Replacements in a minibinder against a RING-type E3 ubiquitin transferase

A helical lysine, met by both side chains and backbone of the starting minibinder, was the most distinctive residue of the site. The target was a RING-type E3 ubiquitin transferase from Pentapetalae, possibly a single domain of it. Every structure and binding outcome below was computed, and none came from experiment.

Target sequence: MSPIVAPSAAAKQAEQLKQDGNNYFQKNRFAAAIDAYTEAITLCPNVPIYWTNRALCYRKRDEWTRVEEDCREAILLDHTSVKAHYMLGLALLQKEQYAEGVRELAKVRTLVSLNIYFPNLCMDPNFFATVAYSSSCSMFSSGPVMYYIAIMHYLLYVRCIS

Starting binder, 82 residues: SRELDRLFSEFASLAVRDIDDATLDEGIRERARRLADRVRNSSSVEERVDAMSELFFYALENPPDNEDELLAAHRRVLVAAA

A model of the two together, with the target as the first chain:
Amino acid sequence: MSPIVAPSAAAKQAEQLKQDGNNYFQKNRFAAAIDAYTEAITLCPNVPIYWTNRALCYRKRDEWTRVEEDCREAILLDHTSVKAHYMLGLALLQKEQYAEGVRELAKVRTLVSLNIYFPNLCMDPNFFATVAYSSSCSMFSSGPVMYYIAIMHYLLYVRCIS
Amino acid sequence: SRELDRLFSEFASLAVRDIDDATLDEGIRERARRLADRVRNSSSVEERVDAMSELFFYALENPPDNEDELLAAHRRVLVAAA
């Protein structure tokens, strides 16, 4: 007998599938993790964490358009998800959509309260583009290098105001 | 201050709670431990904030589902340090 209005069995199944996906992720079995998170989404599509966990898998596979899609779904469900805005920002920077990517990272900065410690005087997309260009010349690894560049942009951008 | 030191340490412990799991890759665990040590022990508030933010975003690379707790701890440090 399946619950219709209070799908506690489906919710328990979805949570178990998320845990299975987490275990696969920790073993670097990203294809299996994606399958587990996808099944969790099918059962309970309104849980933002299932989408952001699948986006993490796509990120490990350098599938940036799929990262963007899953992060946008997570944001529709929870506009305050730091993971979703962060990964969306990184995906947009990887796709060279610098203005939109910087806007997403500015939301992350506010959500994590870095704007309180380093008050926001400037979130300049040209600064991010300039630093990304300079750093990519010294590190030629597409996914992980751009990831570290985005983190360094975020930290450096916050600090240049102080 | 002692309050700020305590807040940094609380953040560091939360950030590595799930990352320090023996099922994770040794390289991941070693990096997390080094960042947590910088958060706990660096000589300047600025260096500790840098390490804390780096560790926060490093933790987001994994699916431990404690984002809300970690975010609250990160926020408490930054408010106190300002």
């Amino acid at each position: 007998m399946s619950p219709i209005v209070a799908p506690s069995a489906a919710a328990k199944q979805a949570e178990q599938l998320k845990q299975d996906g987490n275990n696969y992720f920790q073993k670097n079995r990203f294809a299996a993790a994606i399958d587990a998170y996808t099944e969790a989404i099918t059962l309970c599509p309104n849980v933002p964490i299932y989408w952001t966990n699948r986006a993490l898998c796509y990120r490990k596979r350098d599938e940036w358009t799929r990262v963007e899609e899953d992060c946008r779904e997570a944001i529709l469900l929870d506009h305050t998800s730091v993971k979703a805005h962060y990964m969306l920002g990184l995906a947009l920077l990887q796709k060279e959509q610098y203005a939109e990517g910087v806007r997403e990272l500015a939301k992350v900065r506010t959500l994590v309260s870095l704007n309180i410690y380093f008050p926001n005087l400037c979130m300049d997309p040209n600064f991010f583009a300039t630093v990304a260009y300079s750093s990519s010349c010294s590190m030629f690894s597409s996914g992980p290098v751009m990831y570290y560049i985005a983190i360094m942009h975020y930290l450096l951008y916050v600090r240049c105001i102080s | 201050s002692r309050e700020l030191d305590r807040l940094f340490s609380e953040f560091a412990s939360l950030a590595v709670r799930d990352i320090d799991d023996a099922t994770l890759d040794e390289g991941i665990r070693e990096r997390a431990r080094r960042l947590a040590d910088r958060v706990r022990n660096s000589s300047s508030v600025e260096e500790r904030v840098d390490a804390m933010s780096e560790l926060f975003f490093y933790a987001l690379e994994n699916p431990p589902d404690n984002e809300d707790e970690l975010l609250a701890a990160h926020r408490r440090v930054l408010v106190a340090a300002a």

That lysine, target Lys83, lay beside Val82 and Tyr86. The binder approached mainly through helices 3 and 4 and the loop joining them. Each mutant was made from, and compared with, the best design so far.

(1) Glu46Asp + Phe56Tyr altered binder helix 3, where Glu46 grazed target Tyr117 and Phe56 lay against target Val82 and Val112. The predicted result was improved binding, and both replacements were kept. Asp46 hydrogen-bonded to Tyr117, while Tyr56 still covered both valines. The shorter acid may have suited the tyrosine better, but neither replacement was tested alone.

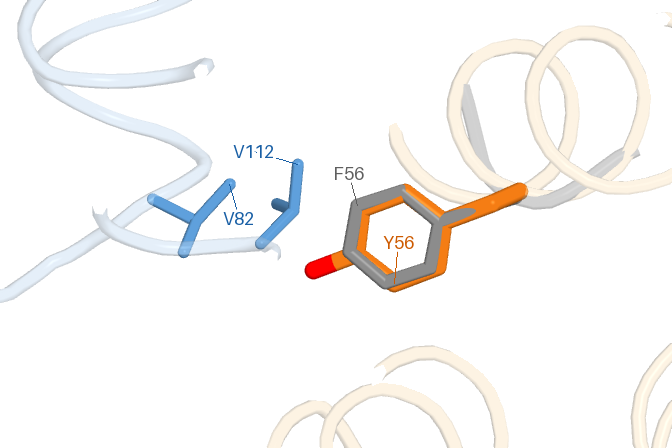
Phe56Tyr beside target Val82 and Val112, with the old side chain gray, the new one orange and target residues blue. Here and below, any dashes link polar atoms that lie close in one sampled model; the text goes by what most predictions agree on, which may be fewer bonds.

(2) Leu24Asp replaced a binder loop residue that had no steady target contact. It was computed to be favorable for binding and was carried forward. Asp24 rested against target Gln26 and hydrogen-bonded to it through both side chain and backbone. A small polar group probably suited this glutamine better than leucine, whose side chain cannot form hydrogen bonds.

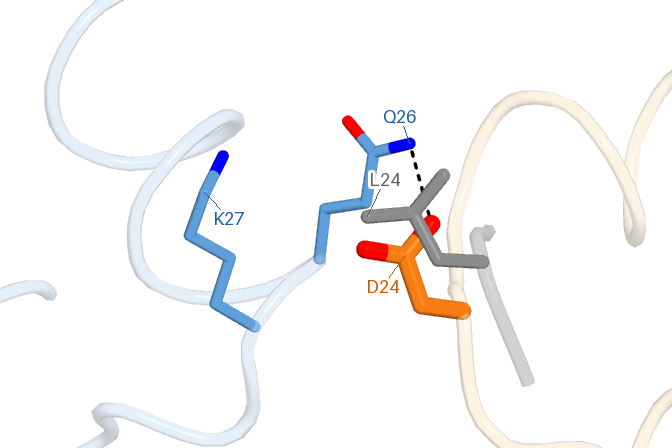
Leu24Asp with target Gln26 and Lys27.

(3) Glu61Pro removed a helix 3 acid that formed a salt bridge with target Arg59 and a hydrogen bond with target Tyr86. The mutant was a far weaker predicted hit than the best design so far. Pro61 touched both residues but made neither bond, the binder shifted, and Asp24 left target Gln26. Lost charge pairing and proline's distortion of the helix were both plausible causes.

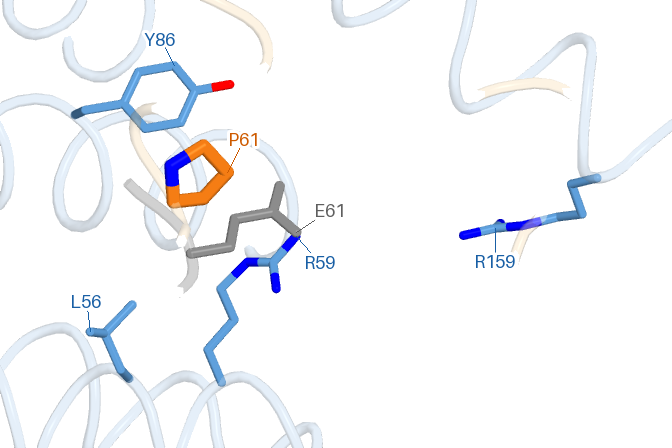
Glu61Pro with target Leu56, Arg59, Tyr86 and Arg159.

(4) Asp24Asn + Ala82Val changed the binder's partner for target Gln26 and its terminal alanine, which lay against target Ile116 and Tyr117. Given this pair, the binder was predicted to bind far worse. No reliable binding arrangement emerged, so the contacts could not distinguish the lost charge from the added bulk as a cause.

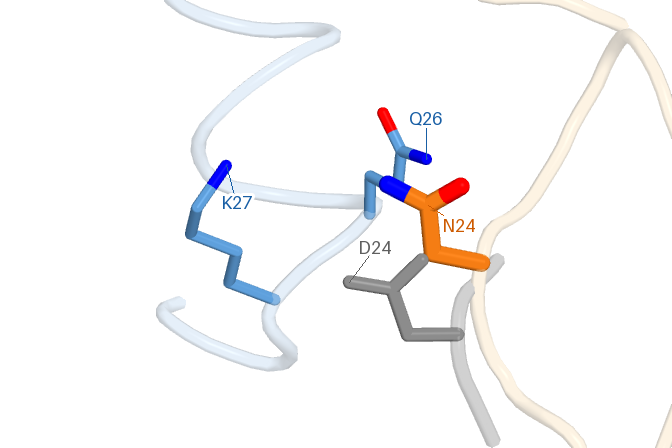
Asp24Asn near target Gln26 and Lys27, with the mutant laid onto the earlier design's pose.

(5) Tyr56Trp enlarged the helix 3 ring covering target Val82 and Val112. Once it was introduced, the design became a weaker binder in the model. Trp56 retained both valines and also reached target Val108, so lost contacts did not explain the result. The double ring may have been too bulky for this patch.

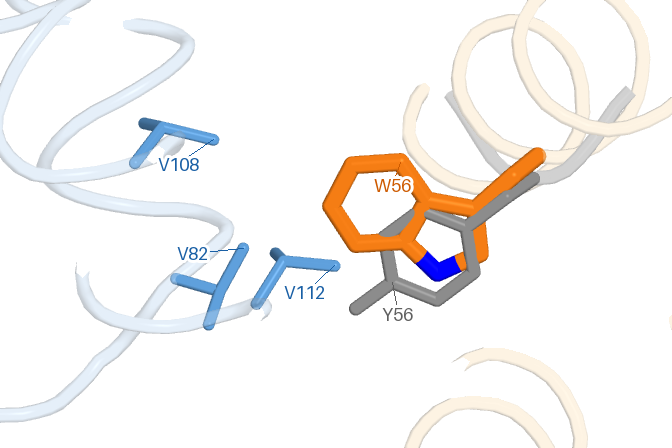
Tyr56Trp with target Val82, Val108 and Val112.

(6) Glu67Ser shortened a binder loop residue that lay along target Lys83. It was expected to lower affinity. Ser67 made no steady contact, and the binder shifted, separating Pro63 from target Leu56 and Ala82 from target Tyr117. Serine was probably too short to brace the loop against the lysine.

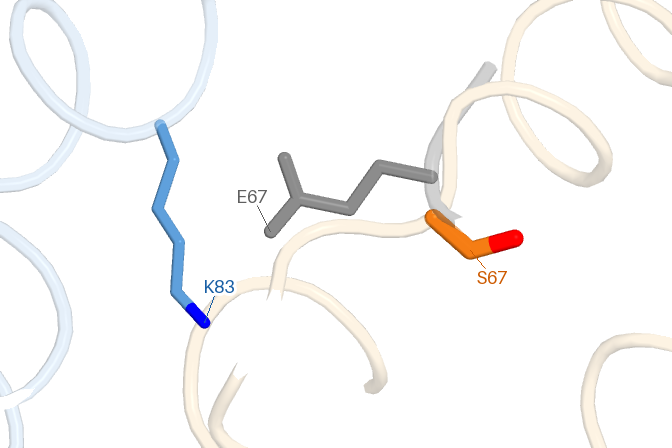
Glu67Ser beside target Lys83.

(7) Pro63Ala replaced a binder loop proline that sat against target Phe25 and Leu56. The modelled result was an improvement in binding, and the replacement was retained. The Ala63 backbone hydrogen-bonded to target Lys83, a role previously held by binder Asn62, which now bonded to target Lys60. Binder Pro64 also met target Asn22. Removing the rigid ring probably let the loop settle more favorably.

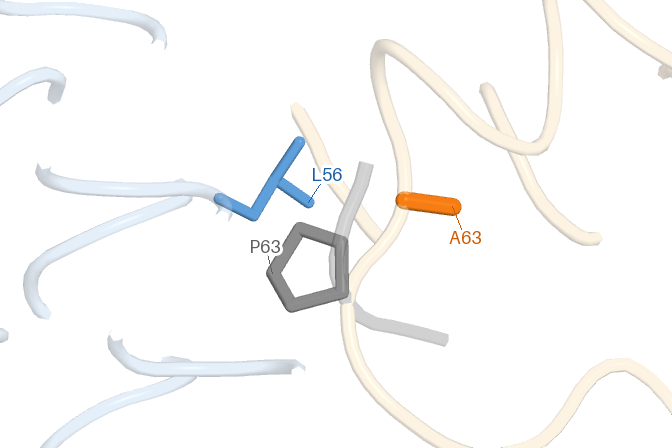
Pro63Ala near target Leu56, with the old binder laid onto the new pose.

(8) Glu67Phe + Leu71Phe replaced the loop acid, now hydrogen-bonded to the backbone of target Val82 and Lys83, and a helix 4 leucine touching target Val82 and Val112. The pair was predicted to be neutral for binding and was not kept. Phe67 only brushed Lys83, while Phe71 lay against target Leu111 and Val112. Either the acid was dispensable beside a large substitute, or opposing effects cancelled.

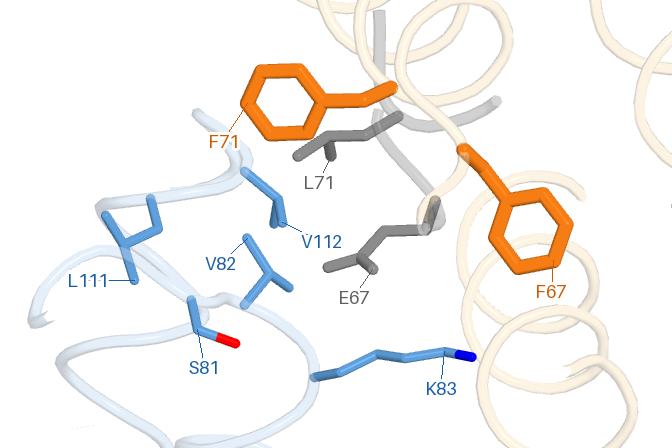
Glu67Phe + Leu71Phe with target Ser81, Val82, Lys83, Leu111 and Val112.

(9) Thr23Ser + Asp50Glu changed a binder loop residue skimming target Gln26 and Asn28 and a helix 3 residue without a steady partner. The mutant was a comparable predicted hit to the best design so far and was set aside. Ser23 remained marginal and Glu50 only grazed target Tyr148, consistent with conservative changes at the interface edge.

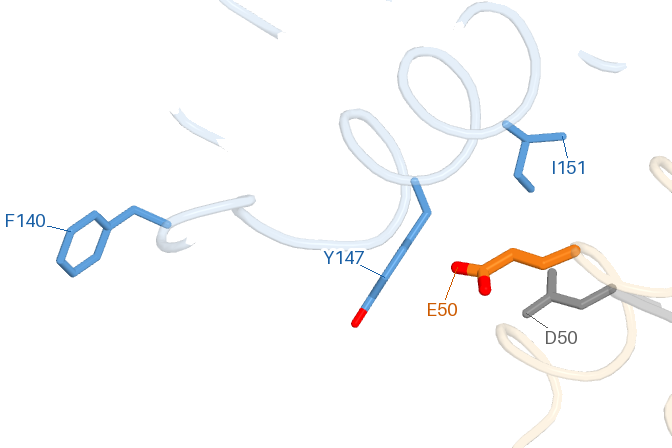
Asp50Glu with target Phe140, Tyr147 and Ile151.

(10) Asp46Ser + Val79Arg replaced the binder's hydrogen-bond partner for target Tyr117 and a helix 4 valine touching target Ile116. With these, the binder was predicted to bind about as before, and neither was adopted. Ser46 had no steady contact, and Arg79 merely skimmed target Leu114. Neither original contact therefore appeared essential.

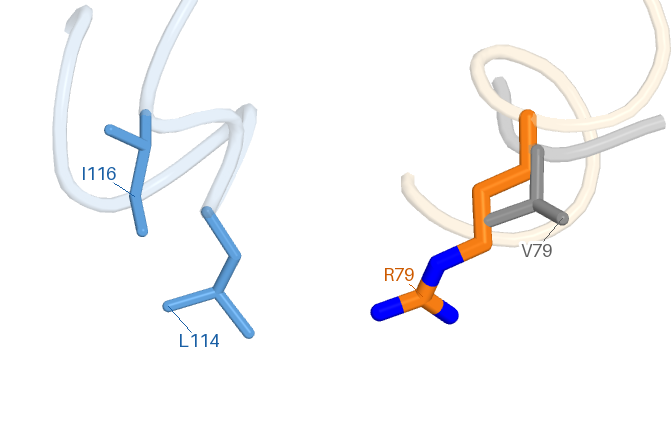
Val79Arg with target Leu114 and Ile116.

(11) Asp50Glu + Tyr56Phe lengthened the unpartnered binder acid and removed the hydroxyl from the ring over target Val82 and Val112. The modelled binder became neither tighter nor weaker, and the pair was dropped. Glu50 touched target Leu156 and hydrogen-bonded to target Tyr157, while Phe56 kept both valines. The ring probably mattered more than its hydroxyl, although Glu50 could have masked a loss.

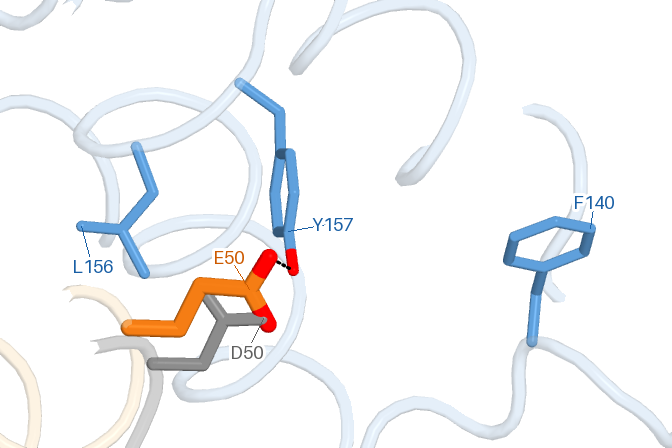
Asp50Glu with target Phe140, Leu156 and Tyr157.

(12) Glu54Asp shortened a helix 3 acid with no steady target contact. It was expected to leave affinity intact and was not retained. Asp54 likewise found no partner, which probably explained the indifference to length.

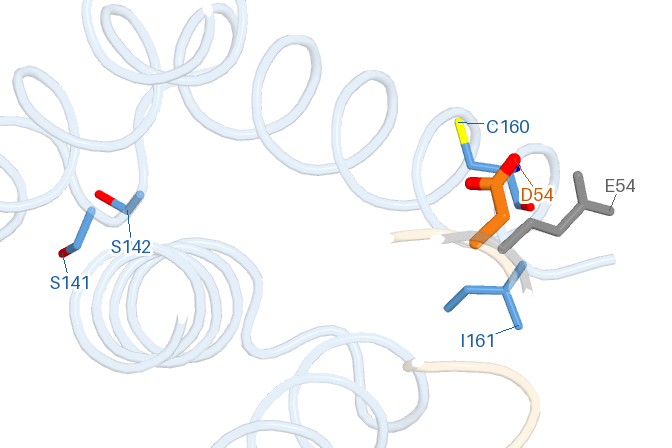
Glu54Asp with target Ser141, Ser142, Cys160 and Ile161.

(13) Asn62Phe + Leu78Phe replaced a helix 3 residue hydrogen-bonded to target Lys60 and a helix 4 residue lying against target Ser113 and Tyr117. The predicted result was a large loss of binding. Phe62 touched Lys60 without the hydrogen bond, Phe78 had no steady contact, and the backbone of binder Asp65 lost its bond to target Lys83. Either bulky ring could have unsettled the interface.

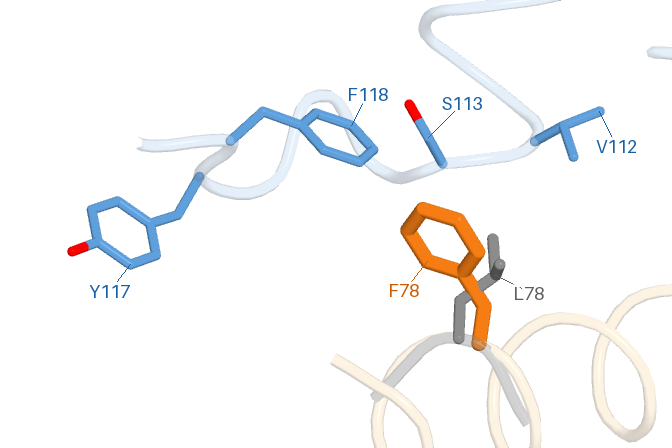
Leu78Phe with target Val112, Ser113, Tyr117 and Phe118.

(14) Asp65Gly removed a binder loop side chain that formed a salt bridge with target Lys18 and hydrogen bonds with target Asn22 and Asn53. It was computed to be neutral for binding, and Asp65 stayed. Gly65 preserved the backbone bonds to target Asn53 and Lys83, suggesting that the main chain did most of the work here.

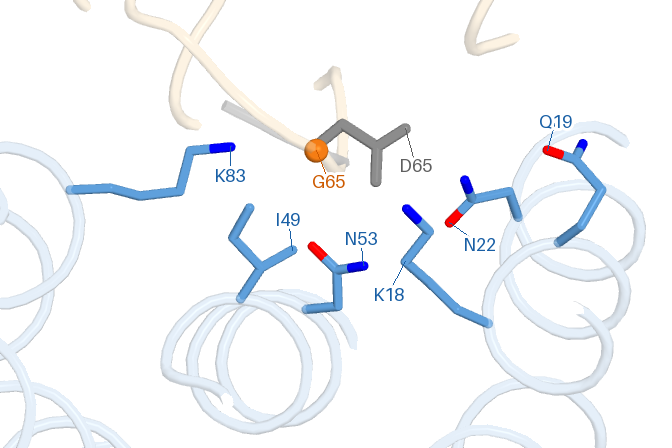
Asp65Gly with target Lys18, Asn22, Asn53 and Lys83.

(15) Phe57Leu replaced a helix 3 ring lying against target Tyr86 and Val108. The mutant was predicted to be a hit comparable to the best design so far, which remained unchanged. Leu57 kept Tyr86 but lost Val108, so a smaller hydrophobic group apparently sufficed.

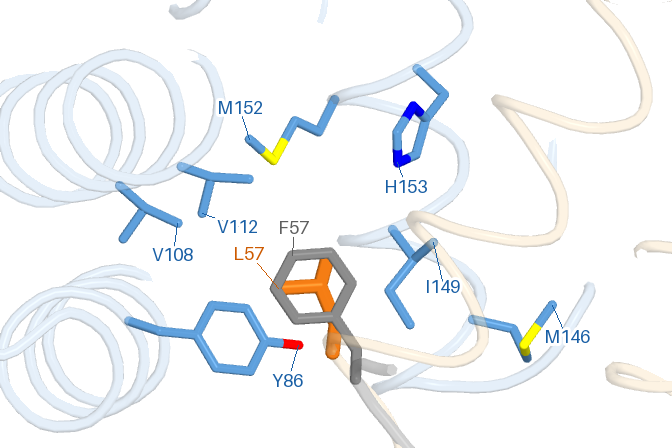
Phe57Leu with target Tyr86, Val108 and Val112.

(16) Phe57Ile put a β-branched side chain in place of the same ring between target Tyr86 and Val108. The binder was expected to bind no differently, and Phe57 was retained. Ile57 also touched only Tyr86, again suggesting that aromaticity was unnecessary.

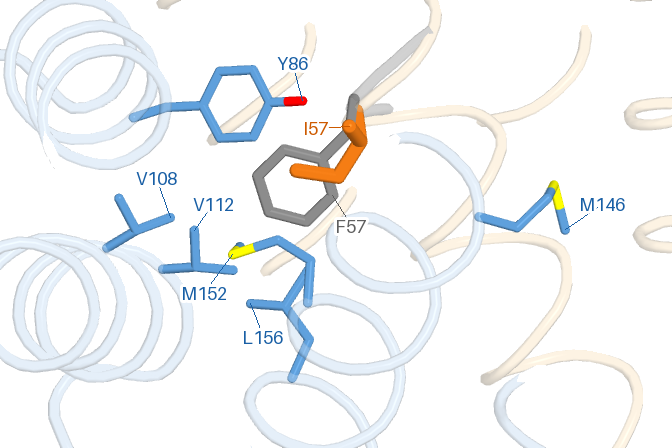
Phe57Ile with target Tyr86, Val108 and Val112.

(17) Thr23Glu + Phe57Leu changed the binder threonine skimming target Gln26 and Asn28 and the ring against target Tyr86 and Val108. The design became a far weaker binder in the model. Glu23 touched target Lys27 and made backbone hydrogen bonds with Gln26 and Asn28, while Leu57 kept Tyr86. The binder shifted, and Asp24 lost its hold on Gln26. Because Phe57Leu alone had been neutral, Glu23 was the likelier cause, perhaps by displacing its neighbor.

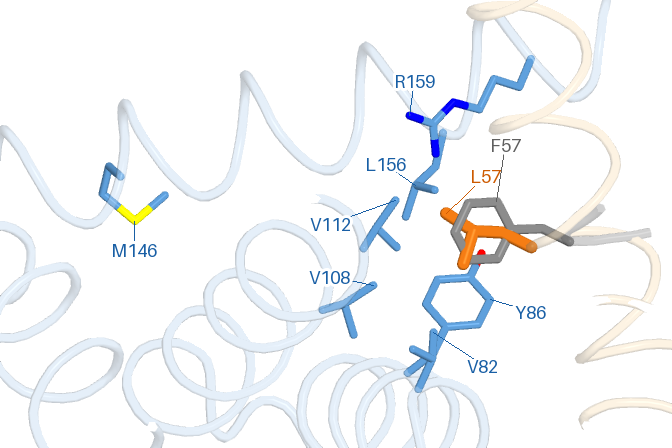
Phe57Leu with target Val82, Tyr86, Val108 and Val112.

(18) Asp50Val made an unpartnered helix 3 position hydrophobic. It was expected to leave affinity essentially unchanged and was not kept. Val50 made no steady contact either, so this position apparently contributed little whether charged or nonpolar.

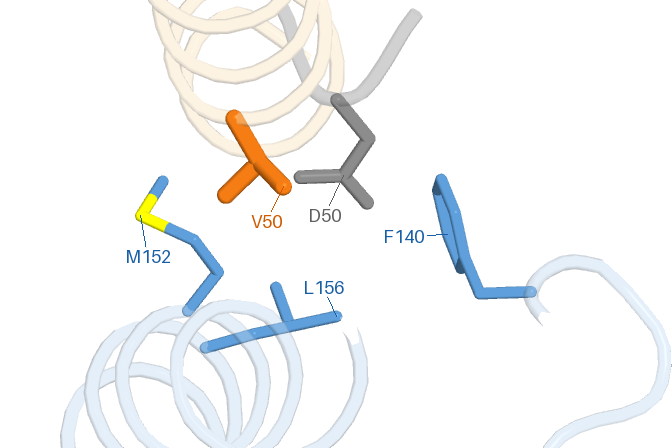
Asp50Val with target Phe140, Met152 and Leu156.

The best design overall was mutant 7, carrying Leu24Asp + Glu46Asp + Phe56Tyr + Pro63Ala. Its interface was modelled with confidence, and its predicted binding was far better than that of the starting binder.

Final binder: SRELDRLFSEFASLAVRDIDDATDDEGIRERARRLADRVRNSSSVDERVDAMSELYFYALENAPDNEDELLAAHRRVLVAAA

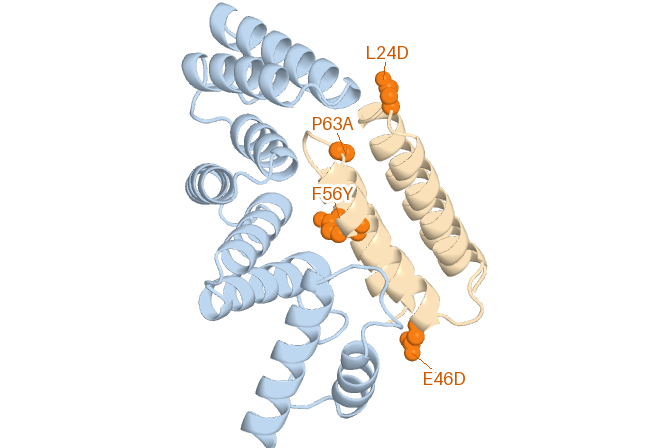
The whole final complex, with the target pale blue, the binder pale orange and side chains that differ from the start shown as orange spheres.

The predictions favored a binder combining polar anchors with moderately sized hydrophobic groups. The clearest anchors were Asp24 at target Gln26 and Glu61 at target Arg59 and Tyr86. In the central binder loop, they favored alanine over proline at 63, backbone hydrogen bonds from 63 and 65 to target Lys83, and glutamate over serine at 67. Target Val82 and Val112 were best covered by a single aromatic ring at binder 56, assisted by Leu71, while target Tyr86 accepted phenylalanine, leucine or isoleucine at 57. Binder positions 50 and 54 and the side chain at 65 tolerated the changes tried, as did 46 and 79 when changed together.

The predictions argued against proline at binder 61, tryptophan at 56, serine at 67 and probably glutamate at 23. They also disfavored the pairs Asp24Asn + Ala82Val and Asn62Phe + Leu78Phe, without identifying the responsible member of either. Additional contacts alone did not ensure better predicted binding, and every mutant in which the binder shifted or found no reliable position fared worse.